Designing a nanobody against the Filomicrobium UPF0102 protein

The target is UPF0102 protein YBN1229_v1_0847 from Filomicrobium, possibly one domain of it: MADDAEARRWKRQRRRRYFSGLMAERVAATWLMFKGYRVLGRRVRTAGGEIDLIAVRGRRLAFVEVKQRRNVGAAQASIQLRQRQRVRRAAELWLSKRRSFENHDVGFDVVFLVPWRWPLHIQNGLSDHELR

The starting nanobody, numbered sequentially along its chain: EVQLVESGGGVVQPGGSLRLSCAASGSTFSDVNMAWYRQAPGKQRELVALIIPGVPGMSADSVKGRFTISRVNAKDTVYLQMNSLRPEDTALYYCYMVVDVGDEYYSYWGQGTLVTVSS

Predicted structure:
Amino acid sequence: MADDAEARRWKRQRRRRYFSGLMAERVAATWLMFKGYRVLGRRVRTAGGEIDLIAVRGRRLAFVEVKQRRNVGAAQASIQLRQRQRVRRAAELWLSKRRSFENHDVGFDVVFLVPWRWPLHIQNGLSDHELR
Amino acid sequence: EVQLVESGGGVVQPGGSLRLSCAASGSTFSDVNMAWYRQAPGKQRELVALIIPGVPGMSADSVKGRFTISRVNAKDTVYLQMNSLRPEDTALYYCYMVVDVGDEYYSYWGQGTLVTVSS
């Protein structure tokens, strides 16, 4: 009974399609604000690429990628090193023009939008580990 | 300017029910993002329930199964149905809304509505 109801909600969610990029960013931004972040920018363009969200809470400055996934397992499996490098480069360019954040703790985060669950905010989910 | 008007608070006995409502005015946004927070005396404000477009309305674990958030489509109004109320649910309940205007995000708090559950 519970499994059938969950499956029907999943199917309805799929039939309504994914959020647009703009809608997904709005949902993620709202979630971050519920968690006490202030959103500094959305779809921020740099020479190194586009940053989905930039948000700050106290001394923590987060560069955030927003992703839509079917379930928690798919979300966890989709965190990859190459995405970390892309966002890091864009963040460095963004920061190079802004001295007010030089003393902030920088994070590279992911927010996953997963049906039937709170959005999943993974702090430092995109953090690089150095590769040789 | 957006204004949030809360109602439905009051005094109830343990096991009772209340329905809180929060109406937003001064806006015609079709994708209203709203949440309910509560603050008990001497405690920090905590998220109780939220509703975001495309995400099912959800409640915090501490009230799951007892509180249900919902909204009326095409209106900027949300409800919090509170069932099986307990003394520890006594708090000032706040409506919170986030709107997206162009490239900026704005947030608004309601004035709060008091819920007292007395044994």

All structures and outcomes here are computed predictions, untested by experiment.

The first variant makes two changes to the binder, L50→D in CDR2 and D100→S in CDR3. The starting design, our initial reference, has no reliable placement on the target, so the old residues have no known partners. Checked in silico, the pair looks like a downgrade. The variant cannot be placed reliably either, leaving no contacts to interpret.

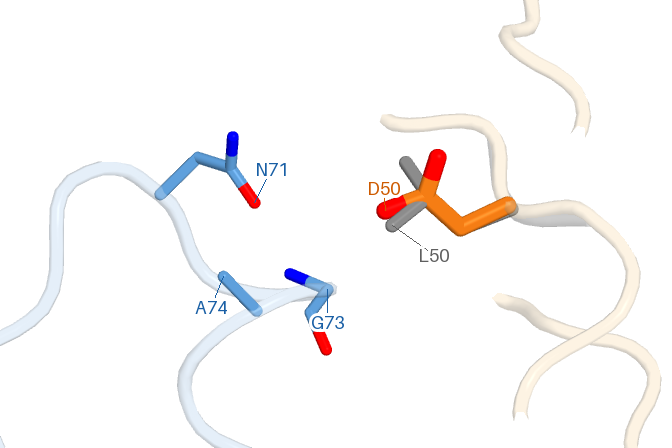
L50→D near target N71, G73 and A74, with the old binder laid onto the new pose, the old side chain gray, the new one orange and target residues blue. The close-ups each come from a single predicted structure, whose polar contacts are dashed; the text follows the consensus of the predictions, so the two can differ.

Next come I52→N and P56→A, both in CDR2 and again without known partners. Applied to the reference, they are predicted to disfavor binding. The pose remains uncertain and offers no explanation.

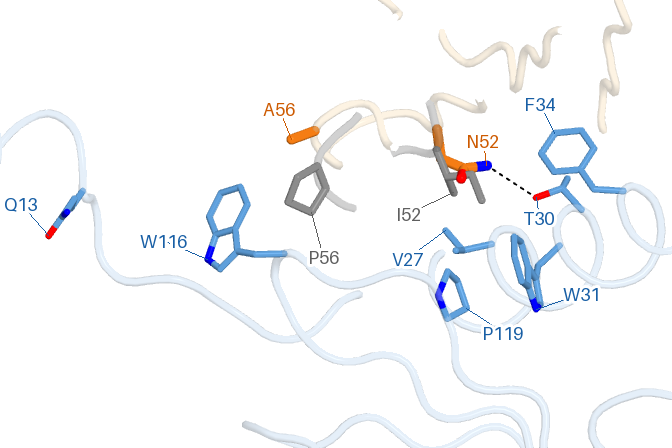
I52→N and P56→A with target residues including V27, T30, W31 and W116.

Now take V55→Y in CDR2 and D100→F in CDR3, still from the unplaced starting design. With these in place, the binder is predicted to far outbind the reference, and both are carried forward. A defined pose emerges. Binder Y55 lies against target F19, V27 and P119 and hydrogen-bonds to the backbone of V114 and R117, while binder F100 rests on target R26 and R42. Both rings plausibly act as anchors, since tyrosine combines a nonpolar face with a hydroxyl and phenylalanine can lie along arginine side chains. We cannot divide the credit.

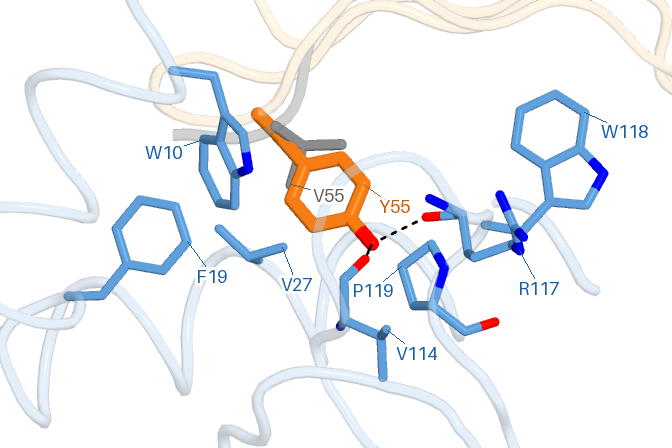
V55→Y with target F19, V27, V114, R117 and P119.

The next variant combines M34→A in CDR1 with Y105→N in CDR3. Binder M34 grazes target F34, and binder Y105 contacts target M33 and V39, hydrogen-bonding to the V39 backbone. The modelled association improves, and this becomes the reference. A34 still grazes its partner, and N105 keeps both neighbors without the hydrogen bond. Binder F100 gains target A29, but the bonds from binder Y55 to target V114 and binder G102 to target R26 disappear. These contacts do not readily explain the gain.

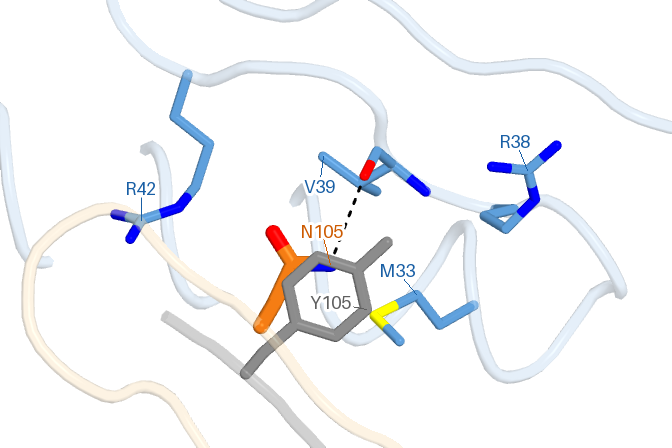
Y105→N with target M33, R38, V39 and R42.

Consider A35→S in CDR1 with L50→E. Both old residues contact target F34, and L50 also meets target W31 and W118. Predicted affinity shows a large decline from the reference, and the binder loses its defined pose. A carboxylate among aromatic rings is a likely cause, because burying a charge costs it its water, though the serine may contribute.

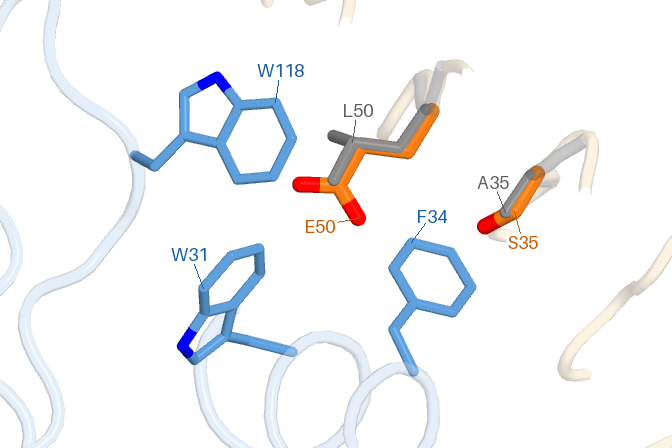
L50→E and A35→S with target W31, F34 and W118, the variant laid onto the earlier design's pose.

Next are Y55→L and F100→E. The tyrosine sits against target V27 and P119, and the phenylalanine against target R26, A29 and R42. In silico, this looks like a major downgrade. Binder L55 reaches only target F19. Binder E100 forms salt bridges with both arginines, while the G102 backbone loses its hydrogen bond to target R42. Exposed charge pairs compete with water and apparently cannot make up for losing both rings.

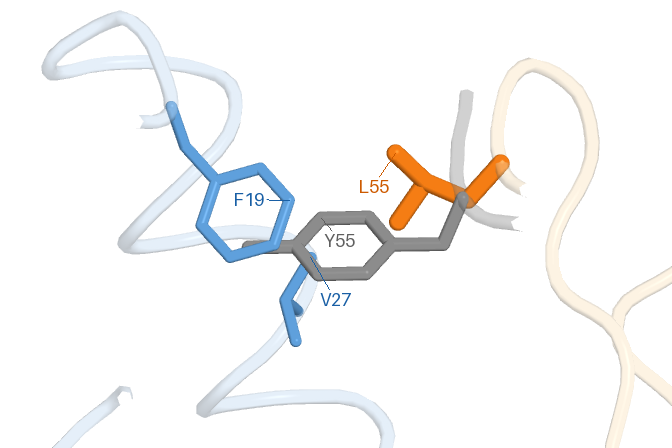
Y55→L with target F19 and V27, the old binder laid onto the new pose.

We turn to G54→D in CDR2 and V98→Q in CDR3. Binder G54 brushes target W10, and V98 sits on target M33 and F34. The changes are predicted to strongly disfavor binding. No dependable pose remains. Glutamine may be too polar for this greasy stretch of helix, or the loop may need glycine's flexibility.

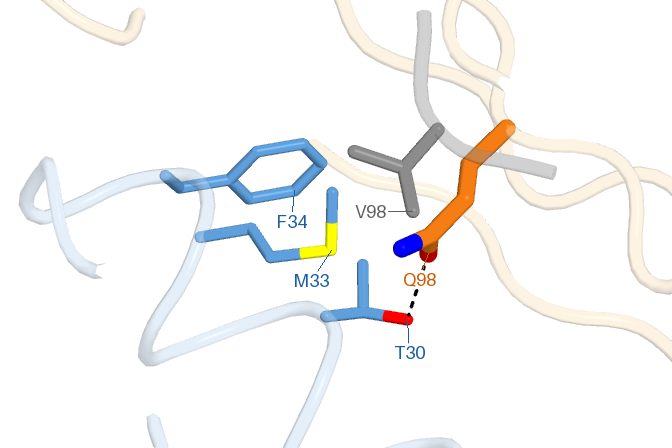
V98→Q with target T30, M33 and F34.

The following variant pairs L50→F with D103→L in CDR3. Binder L50 lies among target W31, F34 and W118, while D103 only skims target R42. With these in place, the modelled binding about matches the reference, which stays unchanged. Both new residues keep the old partners, and binder A60 gains target W118. Position 50 seems to accept a larger nonpolar side chain, with no evident benefit.

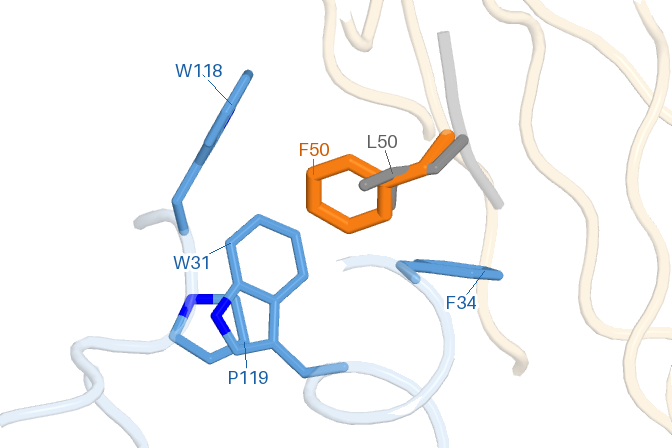
L50→F with target W31, F34, W118 and P119.

Now consider Y55→W and V98→N, replacing residues that contact target V27 and P119, and target M33 and F34, respectively. The predicted association deteriorates. Binder W55 meets target F19, V27 and L113 but loses P119, and binder N98 keeps only M33. Binder F100 trades target R26 for M33, and binder D31 gains a salt bridge to R26. The larger ring may fit differently, and asparagine probably covers the nonpolar helix less well than valine.

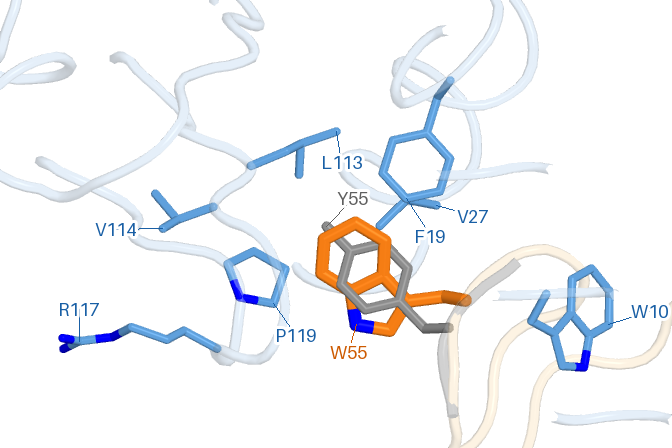
Y55→W with target F19, V27, L113 and P119.

The next variant carries Y55→L, M58→N, F100→D and G102→Y. In the reference, Y55 contacts target V27 and P119, M58 in CDR2 contacts target R117 and W118, F100 covers target R26, A29 and R42, and the G102 backbone bonds to R42. Computed affinity falls far below the reference. Binder L55 again meets only target F19, N58 makes glancing contacts, and Y102 finds no steady partner. Salt bridges form from binder D100 to both arginines and from binder D103 to R42, but again they seem a poor exchange for the lost packing.

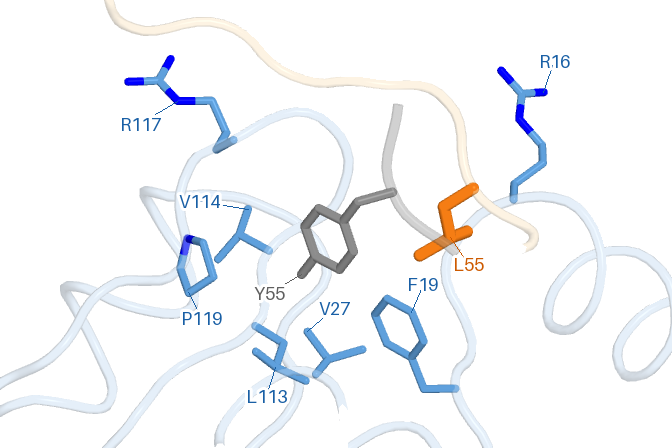
Y55→L with target residues including F19, V27 and P119.

Take P53→Y in CDR2 with F100→D. The proline lightly touches target V27, and the phenylalanine lies on target R26, A29 and R42. Checked computationally, the pair is a downgrade. Binder Y53 picks up target M23, and D100 forms salt bridges with both arginines. Since Y55 is retained here, suspicion falls on the lost ring at 100, although Y53 could share responsibility.

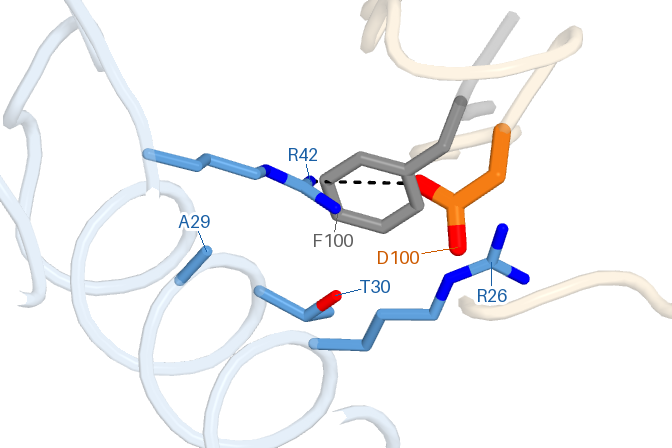
F100→D with target R26, A29, T30 and R42.

Another variant combines A34→M, Y55→R, P56→V and, in CDR3, Y96→I. Binder A34 grazes target F34 and Y96 rests on it, while Y55 contacts target V27 and P119, and P56 contacts target W10 and W116. Applied to the reference, these changes heavily disfavor binding in the prediction. Binder R55 moves to target F19 and the R16 backbone, and V56 only brushes target W116. Binder I96 keeps its partner, but M34 has no steady one. CDR2 probably loses its seat, since binder I52 also leaves target T30.

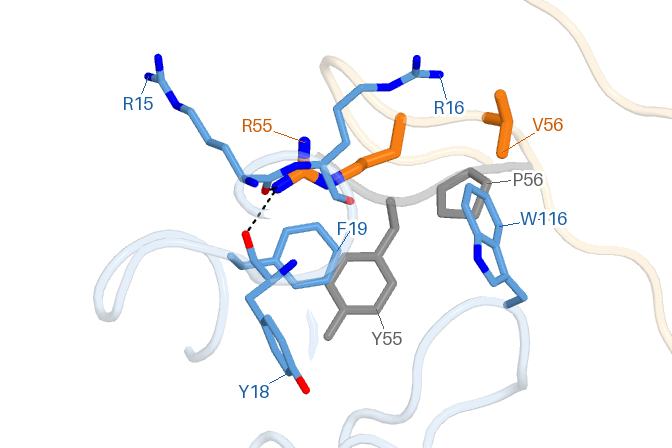
Y55→R and P56→V with target R16, F19 and W116, the old binder laid onto the new pose.

Next, M58→N accompanies F100→D. The methionine lies against target R117 and W118, and the phenylalanine against target R26, A29 and R42. The resulting binder is expected to underperform the reference. The pose shifts, with binder N58 just reaching target W118, and binder D100 and D31 forming salt bridges to target R42 and R26, respectively. The bond from binder G102 to R42 is lost. The recurring aspartate at 100 is a plausible culprit, though it is not isolated.

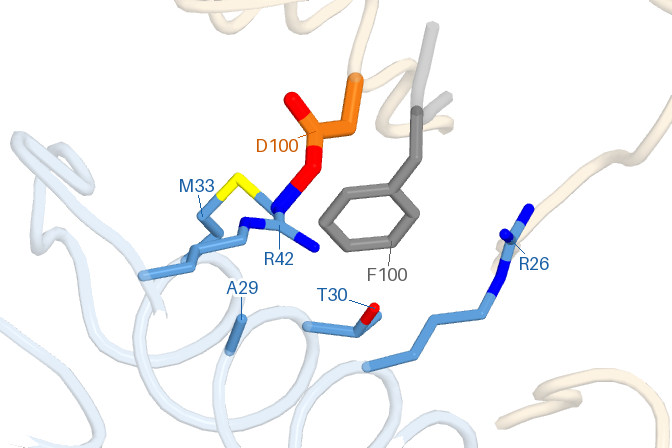
F100→D with target R26, T30, M33 and R42.

Now come L50→V, Y96→G, F100→Y and S107→N. Binder L50 contacts target W31, F34 and W118, Y96 contacts F34, F100 covers R26, A29 and R42, and S107 in CDR3 skims target M33. The modelled association weakens. Binder V50 no longer reaches W118, G96 hardly meets F34, and N107 remains peripheral. Binder Y100 contacts target R26 and M33, hydrogen-bonding to T30 and the R26 backbone. Thinner coverage of the target's aromatic patch may outweigh those bonds, so tyrosine at 100 cannot be judged separately.

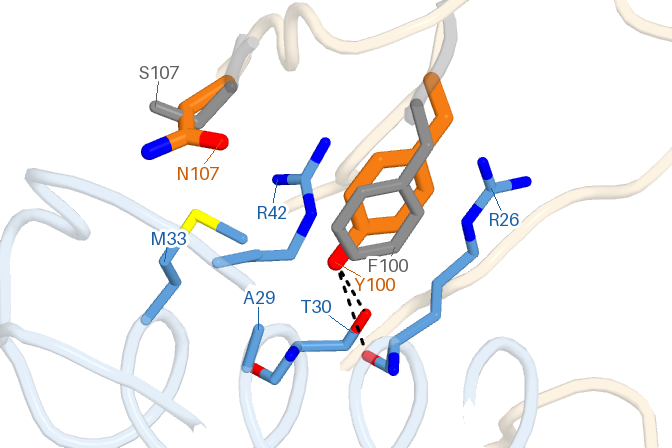
F100→Y and S107→N with target R26, T30, M33 and R42.

Consider V98→I and F100→I, at the positions facing target M33 and F34, and target R26, A29 and R42. Predicted affinity declines from the reference. Binder I98 keeps valine's partners, but I100 only grazes target R26, T30 and R42. This suggests that position 100 needs more than hydrophobicity, as a branched side chain lacks the flat face that suits arginine.

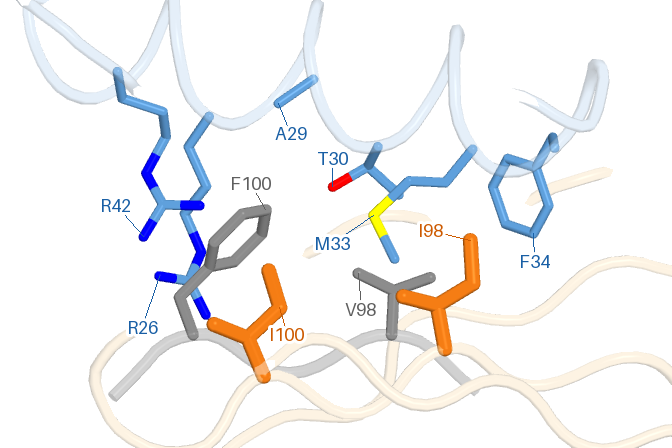
V98→I and F100→I with target R26, M33, F34 and R42.

The next pair is A35→M and F100→E. The alanine sits on target F34, and the phenylalanine on target R26, A29 and R42. In silico, this looks like a severe downgrade. Binder M35 still contacts F34, while E100 meets target M33 and forms a salt bridge with R42. The hydrogen bonds from binder Y37 to the target F34 backbone and from binder G102 to R42 vanish. Methionine may crowd the interface, compounding the loss of the ring.

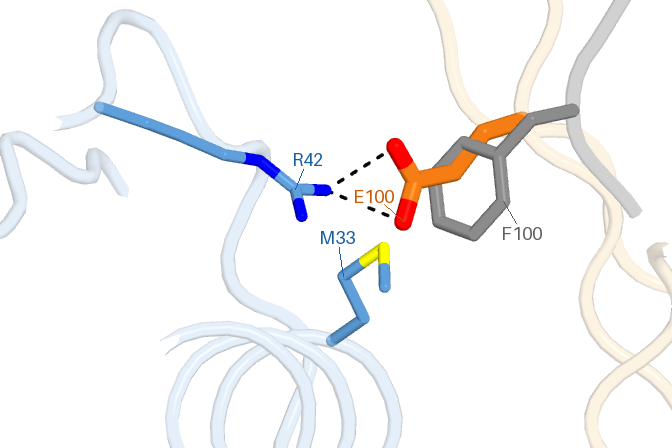
F100→E with target M33 and R42, the old binder laid onto the new pose.

We now take P53→V, M58→N, D103→G and N105→F. Binder P53 and D103 lightly touch target V27 and R42, respectively, M58 contacts target R117 and W118, and N105 contacts target M33 and V39. Together the changes are predicted to favor binding, and all are carried into a new reference. Binder F105 spreads across target R26, A29, M33 and R42, with F100 giving up A29. Binder N58 rests on target W118, while V53 and G103 remain marginal. Binder Y55 regains its bonds to the target V114 and R117 backbone, and binder I52 gains target W31. A second ring on the arginines is an attractive explanation, but no variant separates it from the other changes.

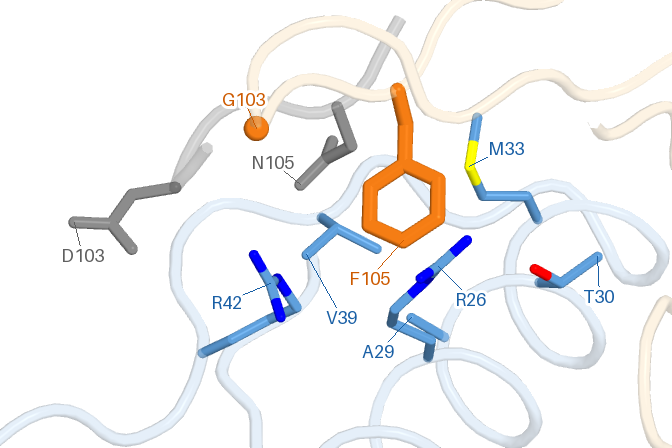
N105→F and D103→G with target R26, A29, M33 and R42.

This last variant is the best overall, predicted to bind far better than the starting design, with a moderately confident interface: EVQLVESGGGVVQPGGSLRLSCAASGSTFSDVNAAWYRQAPGKQRELVALIIVGYPGNSADSVKGRFTISRVNAKDTVYLQMNSLRPEDTALYYCYMVVFVGGEFYSYWGQGTLVTVSS

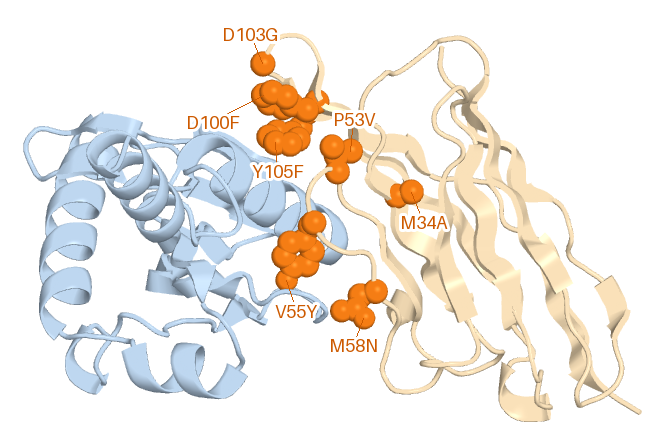
The final complex, with the target pale blue, the binder pale orange and side chains that differ from the start as orange spheres.

The predictions favor nonpolar coverage of the target helix from V27 to F34 and of the neighboring W118. The binder supplies this through I52, Y96, V98, a small alanine at 35, and leucine or phenylalanine at 50, supported by framework residues Y37, L47 and A60. At binder position 55 they favor tyrosine, whose ring fits among target F19, V27, L113 and P119 and whose hydroxyl can bond to the loop backbone, with binder P56 alongside on target W116. Over target R26 and R42, they favor phenylalanines at binder positions 100 and 105.

The predictions argue against acidic residues at binder position 100 despite their salt bridges, polar residues at 50 or 98, and replacing the tyrosine at 55. Because every variant combines changes, these preferences are inferences from recurring patterns.